Mutating an antibody Fv against a Nif11 domain-containing protein

The target, a Nif11 domain-containing protein from Synechococcales: MSAITQPLLDALDHLCYQVDGDPEIEQEFYDAETPEEMVNLAVGTGILINADDFRALLRSGSTERWVVRGEPTDNPIAHLQQVFGL

The starting antibody Fv: VH: EVQLVQSGAEVKKPGASVKVSCKASGYKDPSSYIHWVRQAPGQGLEWIGGIHPGDGDTKYRQKFQGRVTMTADTSTSTVYMELSSLRSEDTAVYYCARGVIVIFSEDGRSVLVVWGQGTLVTVSS VL: DVQVTQSPSSLSASVGDRVTITCRSSQSLDVGIGSAGLSWYLHKPGKAPQLLIYEASKLMSGVPDRFSGSGSGTDFTLTISSLQPEDFATYYCMQDYSGPRTFGQGTKVEIK

Co-folded model of the target and the binder:
């Protein structure tokens, strides 16, 4: 696990926590269709993520713990993969 | 959309005080400081201080210590900056800005991402 | 307090020119993992400042990629690869490494 992977995983935990706890954030999360829209949502939750770093994380397979939770219709990791072109 | 909307322009006499408001709309984030930065005519940007709205913790640049007070009203998502004993050199545009935590920061450092529109404070005889 | 100093204080350039602005700090701004507590802002008259670059080299979302940042330790550079008419502005570096946040004195870019 690279030195930057854990902070990016912590950012994913933060976003998922916010989505789970706030219906307005949940709506904006699933309405976001571009990396820029998702970065803007993250700013609204108090964190700044870099889109290229986040894309690399999602491609790496290091997010398997969220995907393995497996999923019904609303999988936040699957939505992030779609937004970031994966 | 997160926005910061500031109160309107003020004209003050030397020795008076001014209180500028900064209202956040969008998401609340009790872990982020609201910062205040000013620019006097012909000068650069100058950081004044910041407040954490959730617990009221404040940090002031030493130059302003004793003259500046920052407060927060979480029920209205508004922070305030009050500057007392005004002088002509306090004439400036005052900005509030929301600090946003940089994910790679091991120390929880933040950069100023969302800015208010600015409030002109003019101090003149 | 950590001081940051910009160079030059002002410059004039033509549309299409490559522009380089430097920021030097009184102490290292390195924060581990190859990052630094240094950001760049653009400020136009009558508008709020705008974040361009954070962590010395990371481009803020929505900022054109003609802007880039580089440097480490005490020496940092903002580059505009091909100056556009809308890039007329004053540019500021800011350190967030230690103590009160401090801005450079600014670099005014005038387009001819």
């Amino acid at each position: 696990m690279s030195a930057i992977t854990q902070p990016l995983l912590d950012a994913l935990d933060h976003l998922c926590y916010q989505v789970d706890g706030d219906p307005e954030i949940e709506q904006e999360f699933y309405d976001a269709e571009t990396p820029e829209e998702m970065v803007n949502l993250a700013v609204g939750t108090g964190i700044l993520i870099n889109a290229d770093d986040f894309r690399a994380l999602l491609r790496s397979g290091s997010t398997e713990r969220w995907v393995v939770r497996g999923e019904p219709t609303d999988n936040p990791i699957a939505h992030l993969q779609q937004v970031f072109g994966l | 959309e997160v926005q910061l909307v500031q109160s309107g322009a003020e004209v003050k006499k030397p020795g008076a005080s001014v209180k500028v408001s900064c209202k956040a709309s969008g998401y609340k984030d009790p872990s982020s400081y609201i910062h205040w930065v000013r620019q006097a005519p012909g000068q650069g940007l100058e950081w004044i201080g910041g407040i954490h709205p959730g617990d009221g913790d404040t940090k002031y640049r030493q130059k302003f210590q004793g003259r500046v007070t920052m407060t927060a009203d979480t029920s209205t998502s508004t922070v305030y900056m009050e500057l007392s004993s005004l002088r002509s050199e306090d004439t400036a545009v005052y900005y509030c800005a929301r600090g946003v935590i940089v994910i790679f920061s091991e120390d929880g450092r933040s950069v100023l991402v969302v800015w208010g529109q600015g409030t002109l404070v003019t101090v003149s005889s | 307090d950590v001081q940051v100093t910009q160079s030059p204080s002002s410059l004039s350039a033509s549309v299409g020119d490559r522009v380089t602005i430097t920021c030097r700090s009184s102490q290292s701004l390195d924060v581990g993992i190859g990052s630094a507590g240094l950001s760049w802002y653009l400020h136009k008259p009558g508008k709020a400042p705008q974040l361009l670059i954070y962590e010395a080299s990371k481009l803020m979302s929505g900022v054109p990629d003609r802007f880039s940042g580089s440097g480490s330790g005490t020496d940092f550079t903002l580059t505009i690869s091909s100056l556009q008419p809308e890039d007329f502005a004053t540019y500021y570096c800011m350190q967030d490494y230690s103590g009160p946040r401090t801005f450079g004195q600014g670099t005014k870019v005038e387009i001819k």

The site combines target helices, including residues I4, P7, I25, V43 and D53, with a largely nonpolar loop from G46 to N50. Antibody residues are marked heavy-chain or light-chain, and all others belong to the target. Numbering is sequential along each chain. All structures and binding changes here are computed predictions, with nothing measured in the lab.

At the start, heavy-chain CDR-H3 lies along the target loop, while light-chain CDR-L2 reaches V39, L48 and D53. Each mutant is made from, and compared with, the best design so far, called the template.

Heavy-chain V114L + light-chain Y54V + M60V gives a large predicted loss. In the template, light-chain Y54 and M60 both rest against L48, and heavy-chain V114 grazes V43. The shorter valines may leave L48 poorly covered, but the mutant cannot be placed reliably on the target.

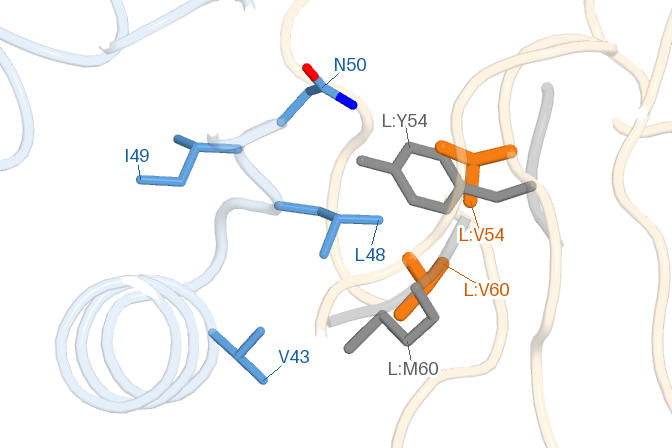
Light-chain Y54V + M60V near V43, L48 and N50, with old side chains gray, new ones orange and target residues blue. These views use one predicted model apiece and draw its polar contacts as dashes; the text counts only contacts that most of the models share.

Heavy-chain I101F + V111W is a far poorer predicted binder. Heavy-chain I101 makes backbone hydrogen bonds with G46 and L48, and heavy-chain V111 just reaches L48. Bulky aromatics could crowd this pairing, although the new contacts are uncertain.

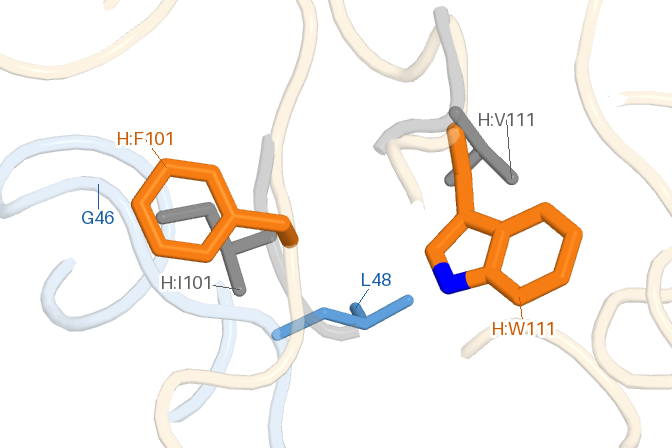
Heavy-chain I101F + V111W beside G46 and L48.

With heavy-chain D29K + F104T + light-chain S35L, predicted affinity falls. Of the original residues, only heavy-chain F104 has substantial contacts, against I4, L8 and D53. No dependable arrangement emerges for the mutant, and the cause cannot be isolated.

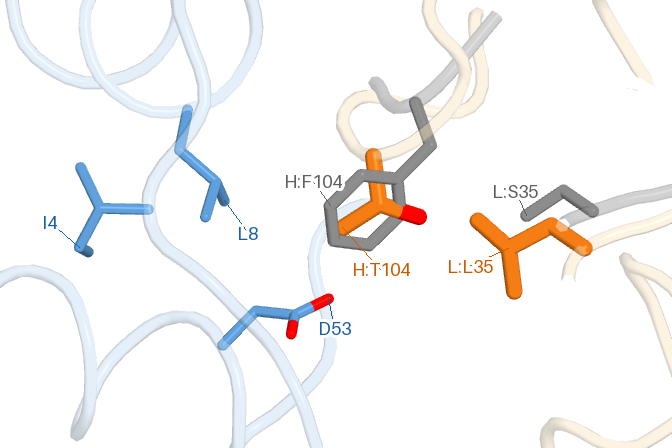
Heavy-chain F104T + light-chain S35L with I4, L8 and D53.

Heavy-chain V100K + I101F + F104S is expected to reduce affinity sharply. Heavy-chain V100 nestles among V43, G46, I47 and L48, where burying a lysine's charge would probably be costly. The other mutations also alter contact residues, and the mutant's placement is unresolved.

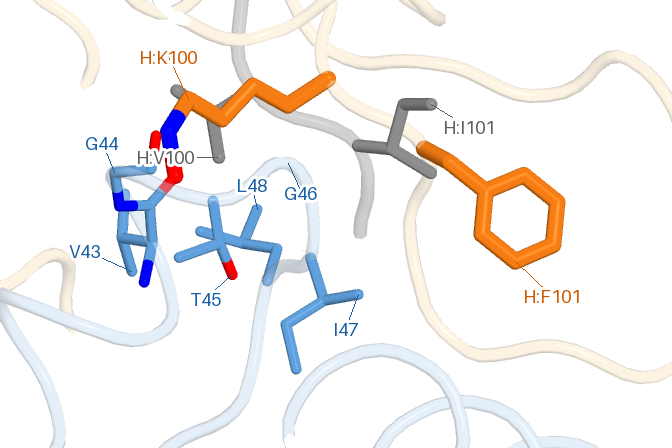
Heavy-chain V100K + I101F against the stretch from V43 to L48.

Light-chain S61I brings a predicted gain and becomes the template. Serine touches V39, whereas isoleucine reaches both V39 and E36, plausibly burying more of the helix surface. Light-chain Y54, in the framework, also gains a hydrogen bond to N50.

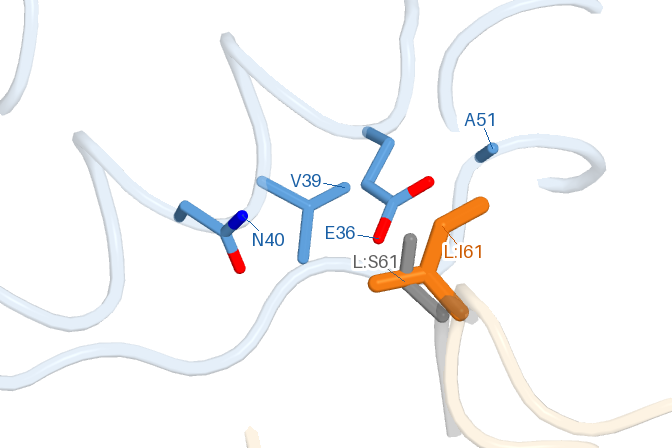
Light-chain S61I beside E36 and V39.

The modelled interaction gets much weaker with heavy-chain V100P + S105Y. Heavy-chain S105 has no lasting contact, so suspicion falls on the proline, which replaces a well-packed valine and may distort the adjacent backbone pairing. There is no reliable complex to confirm this.

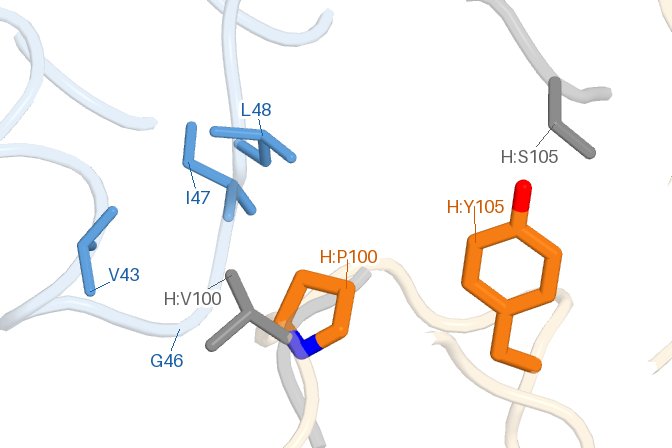
Heavy-chain V100P + S105Y, laid onto the template's pose near V43 and G46 to L48.

Heavy-chain K28T + V100P + F104T produces a large predicted loss. In this template, heavy-chain K28 only brushes D22 and heavy-chain F104 no longer holds a steady contact. The missing valine is again the likeliest cause, though the mutant's pose is uncertain.

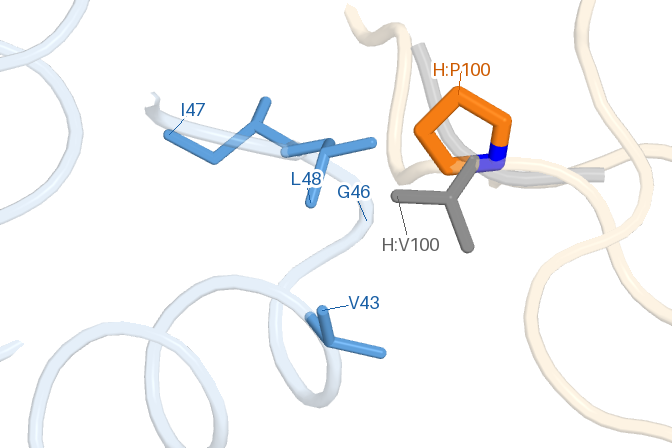
Heavy-chain V100P, overlaid on the template's pose with V43, G46, I47 and L48.

For heavy-chain V100P + F104T + S105Y, predicted affinity falls steeply, and no convincing complex forms. Every mutant that replaces heavy-chain V100 fares badly, suggesting that its fit against the target loop matters, although it is never changed alone.

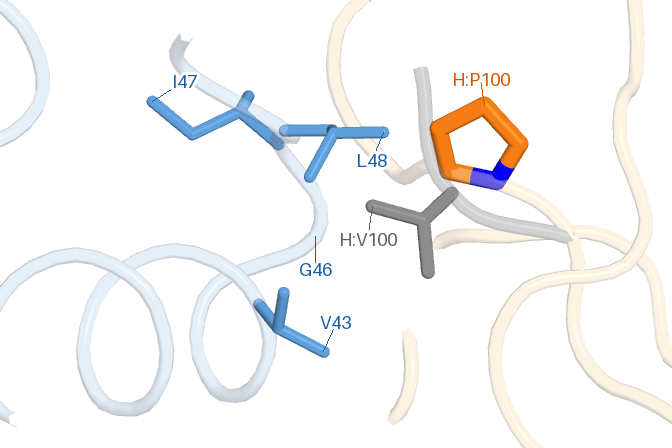
Heavy-chain V100P, superimposed on the template's pose beside V43 and G46 to L48.

Heavy-chain I103P + F104T is a better predicted binder and is carried forward. In the template the isoleucine contacts only P7; proline covers P7 and A11. The threonine lightly touches P7, where phenylalanine had no stable partner. Proline's compact ring may suit this helix face and stiffen CDR-H3, but either mutation could contribute.

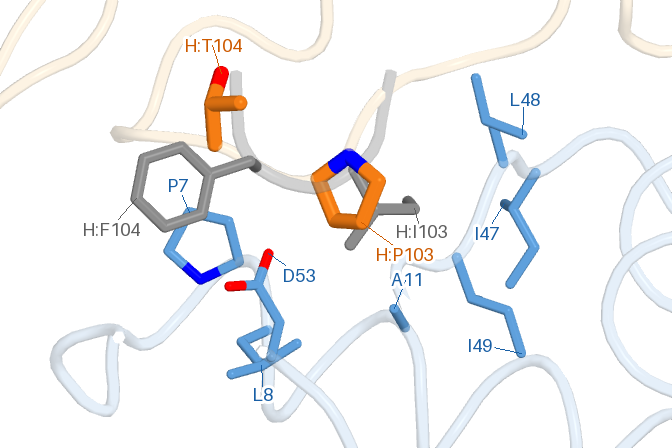
Heavy-chain I103P + F104T near P7, L8, A11 and I47.

Predicted affinity rises with heavy-chain K28T + S105Y + E106G, which becomes the template. None of the new side chains holds a steady contact. The lysine's salt bridge to E24, packing on I25 and backbone bond to G44 disappear, as does the bond from light-chain Y54 to N50. In exchange, heavy-chain Y27 meets I25, heavy-chain D29 meets G46, and heavy-chain R98 bonds to the G44 backbone. The benefit seems indirect, perhaps from the loops resettling.

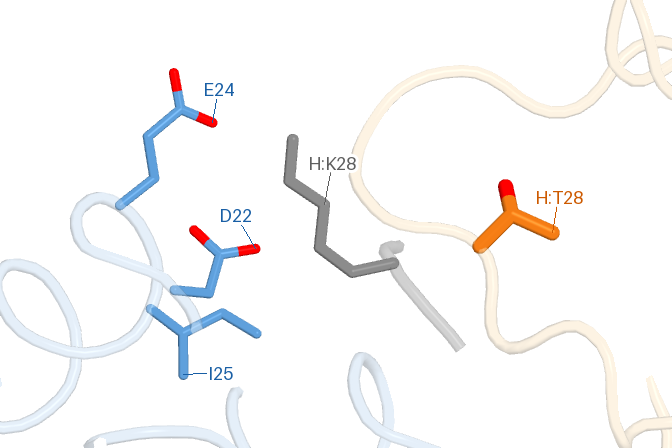
Heavy-chain K28T with D22, E24 and I25.

Heavy-chain T104Y + light-chain K58Y makes the modelled interaction much weaker. The threonine now sits against I4 and L8, whereas its replacement only skims P7. The light-chain lysine lies on N50 and forms a salt bridge with D53, which a neutral tyrosine cannot do. Light-chain I33 also loses I4, so both packing and charge pairing probably suffer.

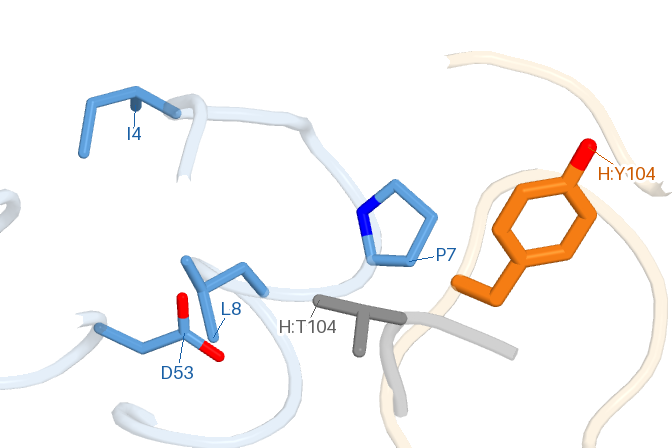
Heavy-chain T104Y near I4, P7, L8 and D53.

Heavy-chain Y27L leaves predicted affinity about the same, and the template stays. This CDR-H1 tyrosine hydrogen-bonds to Q18 and lies against I25, G44 and T45, while leucine keeps no steady contact. The contacts do not explain why so little changes.

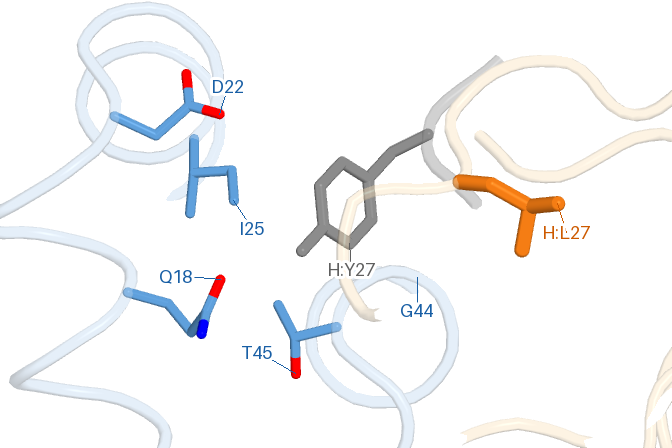
Heavy-chain Y27L with Q18, I25, G44 and T45.

Heavy-chain Y27L + light-chain I33L + I61K is a much poorer predicted binder. Here the heavy-chain leucine retains I25 and G44. Light-chain I33, in CDR-L1, covers A3 and I4, but its replacement scarcely reaches A3; light-chain K61 keeps V39 and loses E36. Since heavy-chain Y27L alone is tolerated, the light-chain mutations are the likelier cause.

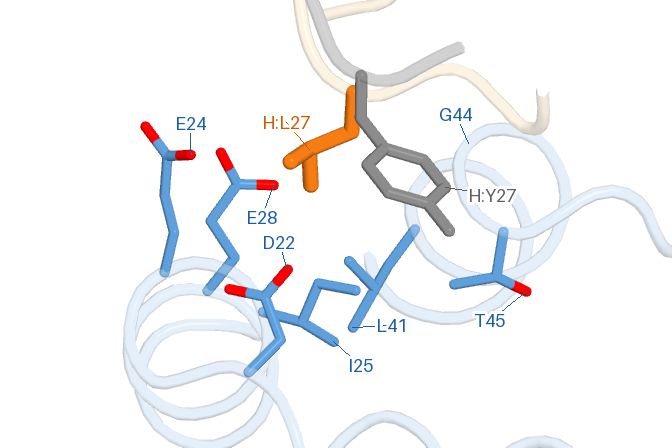
Heavy-chain Y27L among I25, E28, L41 and G44.

Heavy-chain P30T makes no clear difference to predicted binding and is not kept. Neither residue engages the target consistently. The bond from heavy-chain R98 to G44 and the contact of light-chain I33 with I4 both lapse, at little apparent cost.

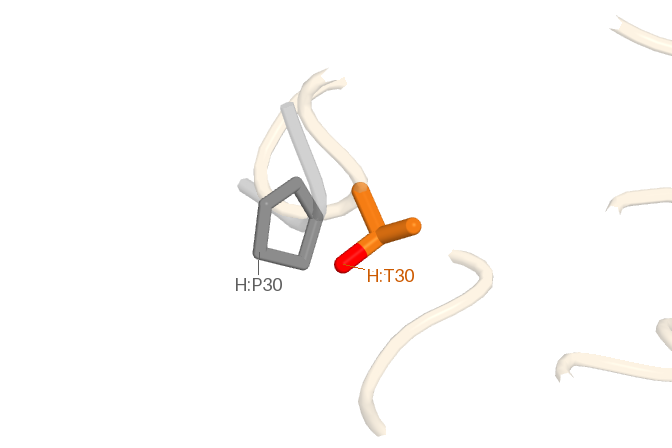
Heavy-chain P30T, with no target residue close enough to draw.

Light-chain Y54V + K58L is expected to reduce affinity. Valine still touches L48, and leucine contacts L48 and N50, but the D53 salt bridge is gone. Light-chain I33 and M60 also lose their packing, though heavy-chain I101 picks up I47. Nonpolar contact seems an inadequate substitute for the charge pair, but the two mutations cannot be separated.

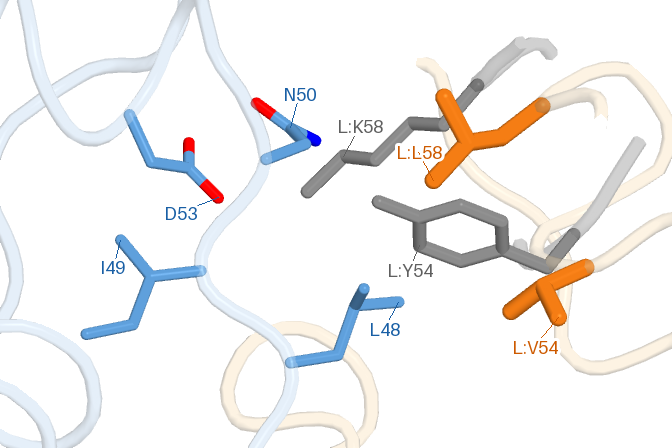
Light-chain Y54V + K58L beside L48, N50 and D53.

A predicted loss follows from heavy-chain S32N + R98Q + T104L. Asparagine hydrogen-bonds to the backbone of G46, which serine only grazed, and light-chain Y54 regains its bond to N50. However, arginine bonds to the backbones of V43 and G44, while glutamine keeps only V43, and leucine gives up I4 and L8. Heavy-chain D29 and V100 also slip off G46. The new bonds apparently do not repay these losses.

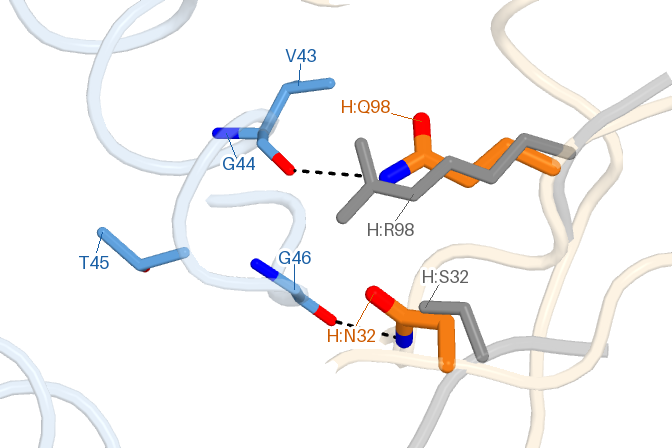
Heavy-chain S32N + R98Q along V43 to G46.

With heavy-chain D29K + D107K + light-chain M60A, predicted affinity falls a long way. Heavy-chain position 29 trades packing on T45 and G46 for a salt bridge to E24, and heavy-chain position 107 has no steady contact either way. The light-chain alanine no longer reaches L48, and contacts with I25 and A3 fade elsewhere. Lost packing plausibly outweighs the new charge pair.

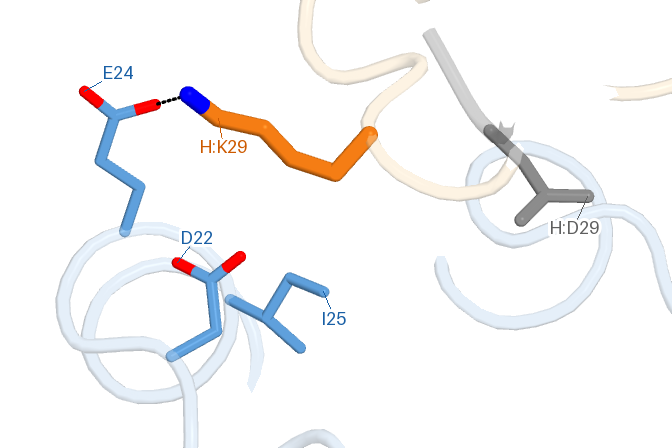
Heavy-chain D29K near D22, E24 and I25, with the template laid onto the mutant's pose.

The best design carries heavy-chain K28T + I103P + F104T + S105Y + E106G and light-chain S61I. It is a far better predicted binder than the start, and its interface is modelled with confidence.

Its sequence: VH: EVQLVQSGAEVKKPGASVKVSCKASGYTDPSSYIHWVRQAPGQGLEWIGGIHPGDGDTKYRQKFQGRVTMTADTSTSTVYMELSSLRSEDTAVYYCARGVIVPTYGDGRSVLVVWGQGTLVTVSS VL: DVQVTQSPSSLSASVGDRVTITCRSSQSLDVGIGSAGLSWYLHKPGKAPQLLIYEASKLMIGVPDRFSGSGSGTDFTLTISSLQPEDFATYYCMQDYSGPRTFGQGTKVEIK

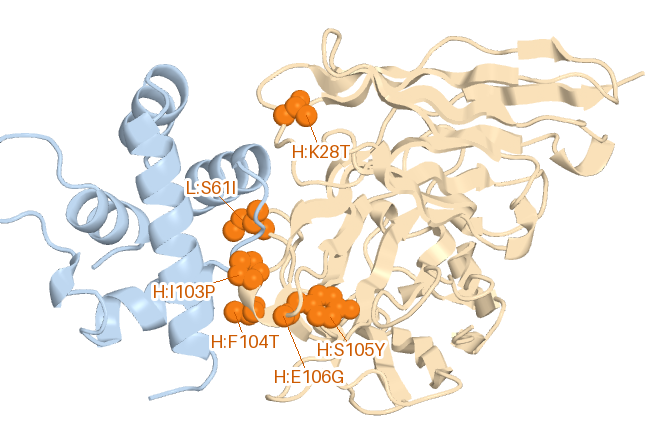
The final complex, with the target pale blue, the antibody pale orange and side chains that differ from the start as orange spheres.

Against this target, the predictions favor a close fit along V43 to L48. Heavy-chain V100 supplies a small branched hydrophobe, heavy-chain I101 pairs with the target backbone, and heavy-chain R98 offers it hydrogen bonds. Light-chain Y54 and M60 cover L48 with large side chains, while light-chain K58 sets a positive charge against D53. On the helices, the favored residues are compact heavy-chain P103 and T104, and hydrophobic light-chain I33 and I61. Only the gain at light-chain position 61 is isolated by a single mutation.

The predictions disfavor mutants that put charge or proline at heavy-chain position 100, add aromatic bulk at heavy-chain position 101, shorten the side chains over L48, or give up the D53 salt bridge. Heavy-chain positions 27 and 30 appear more tolerant. New polar contacts do not seem worth having when they cost the existing packing.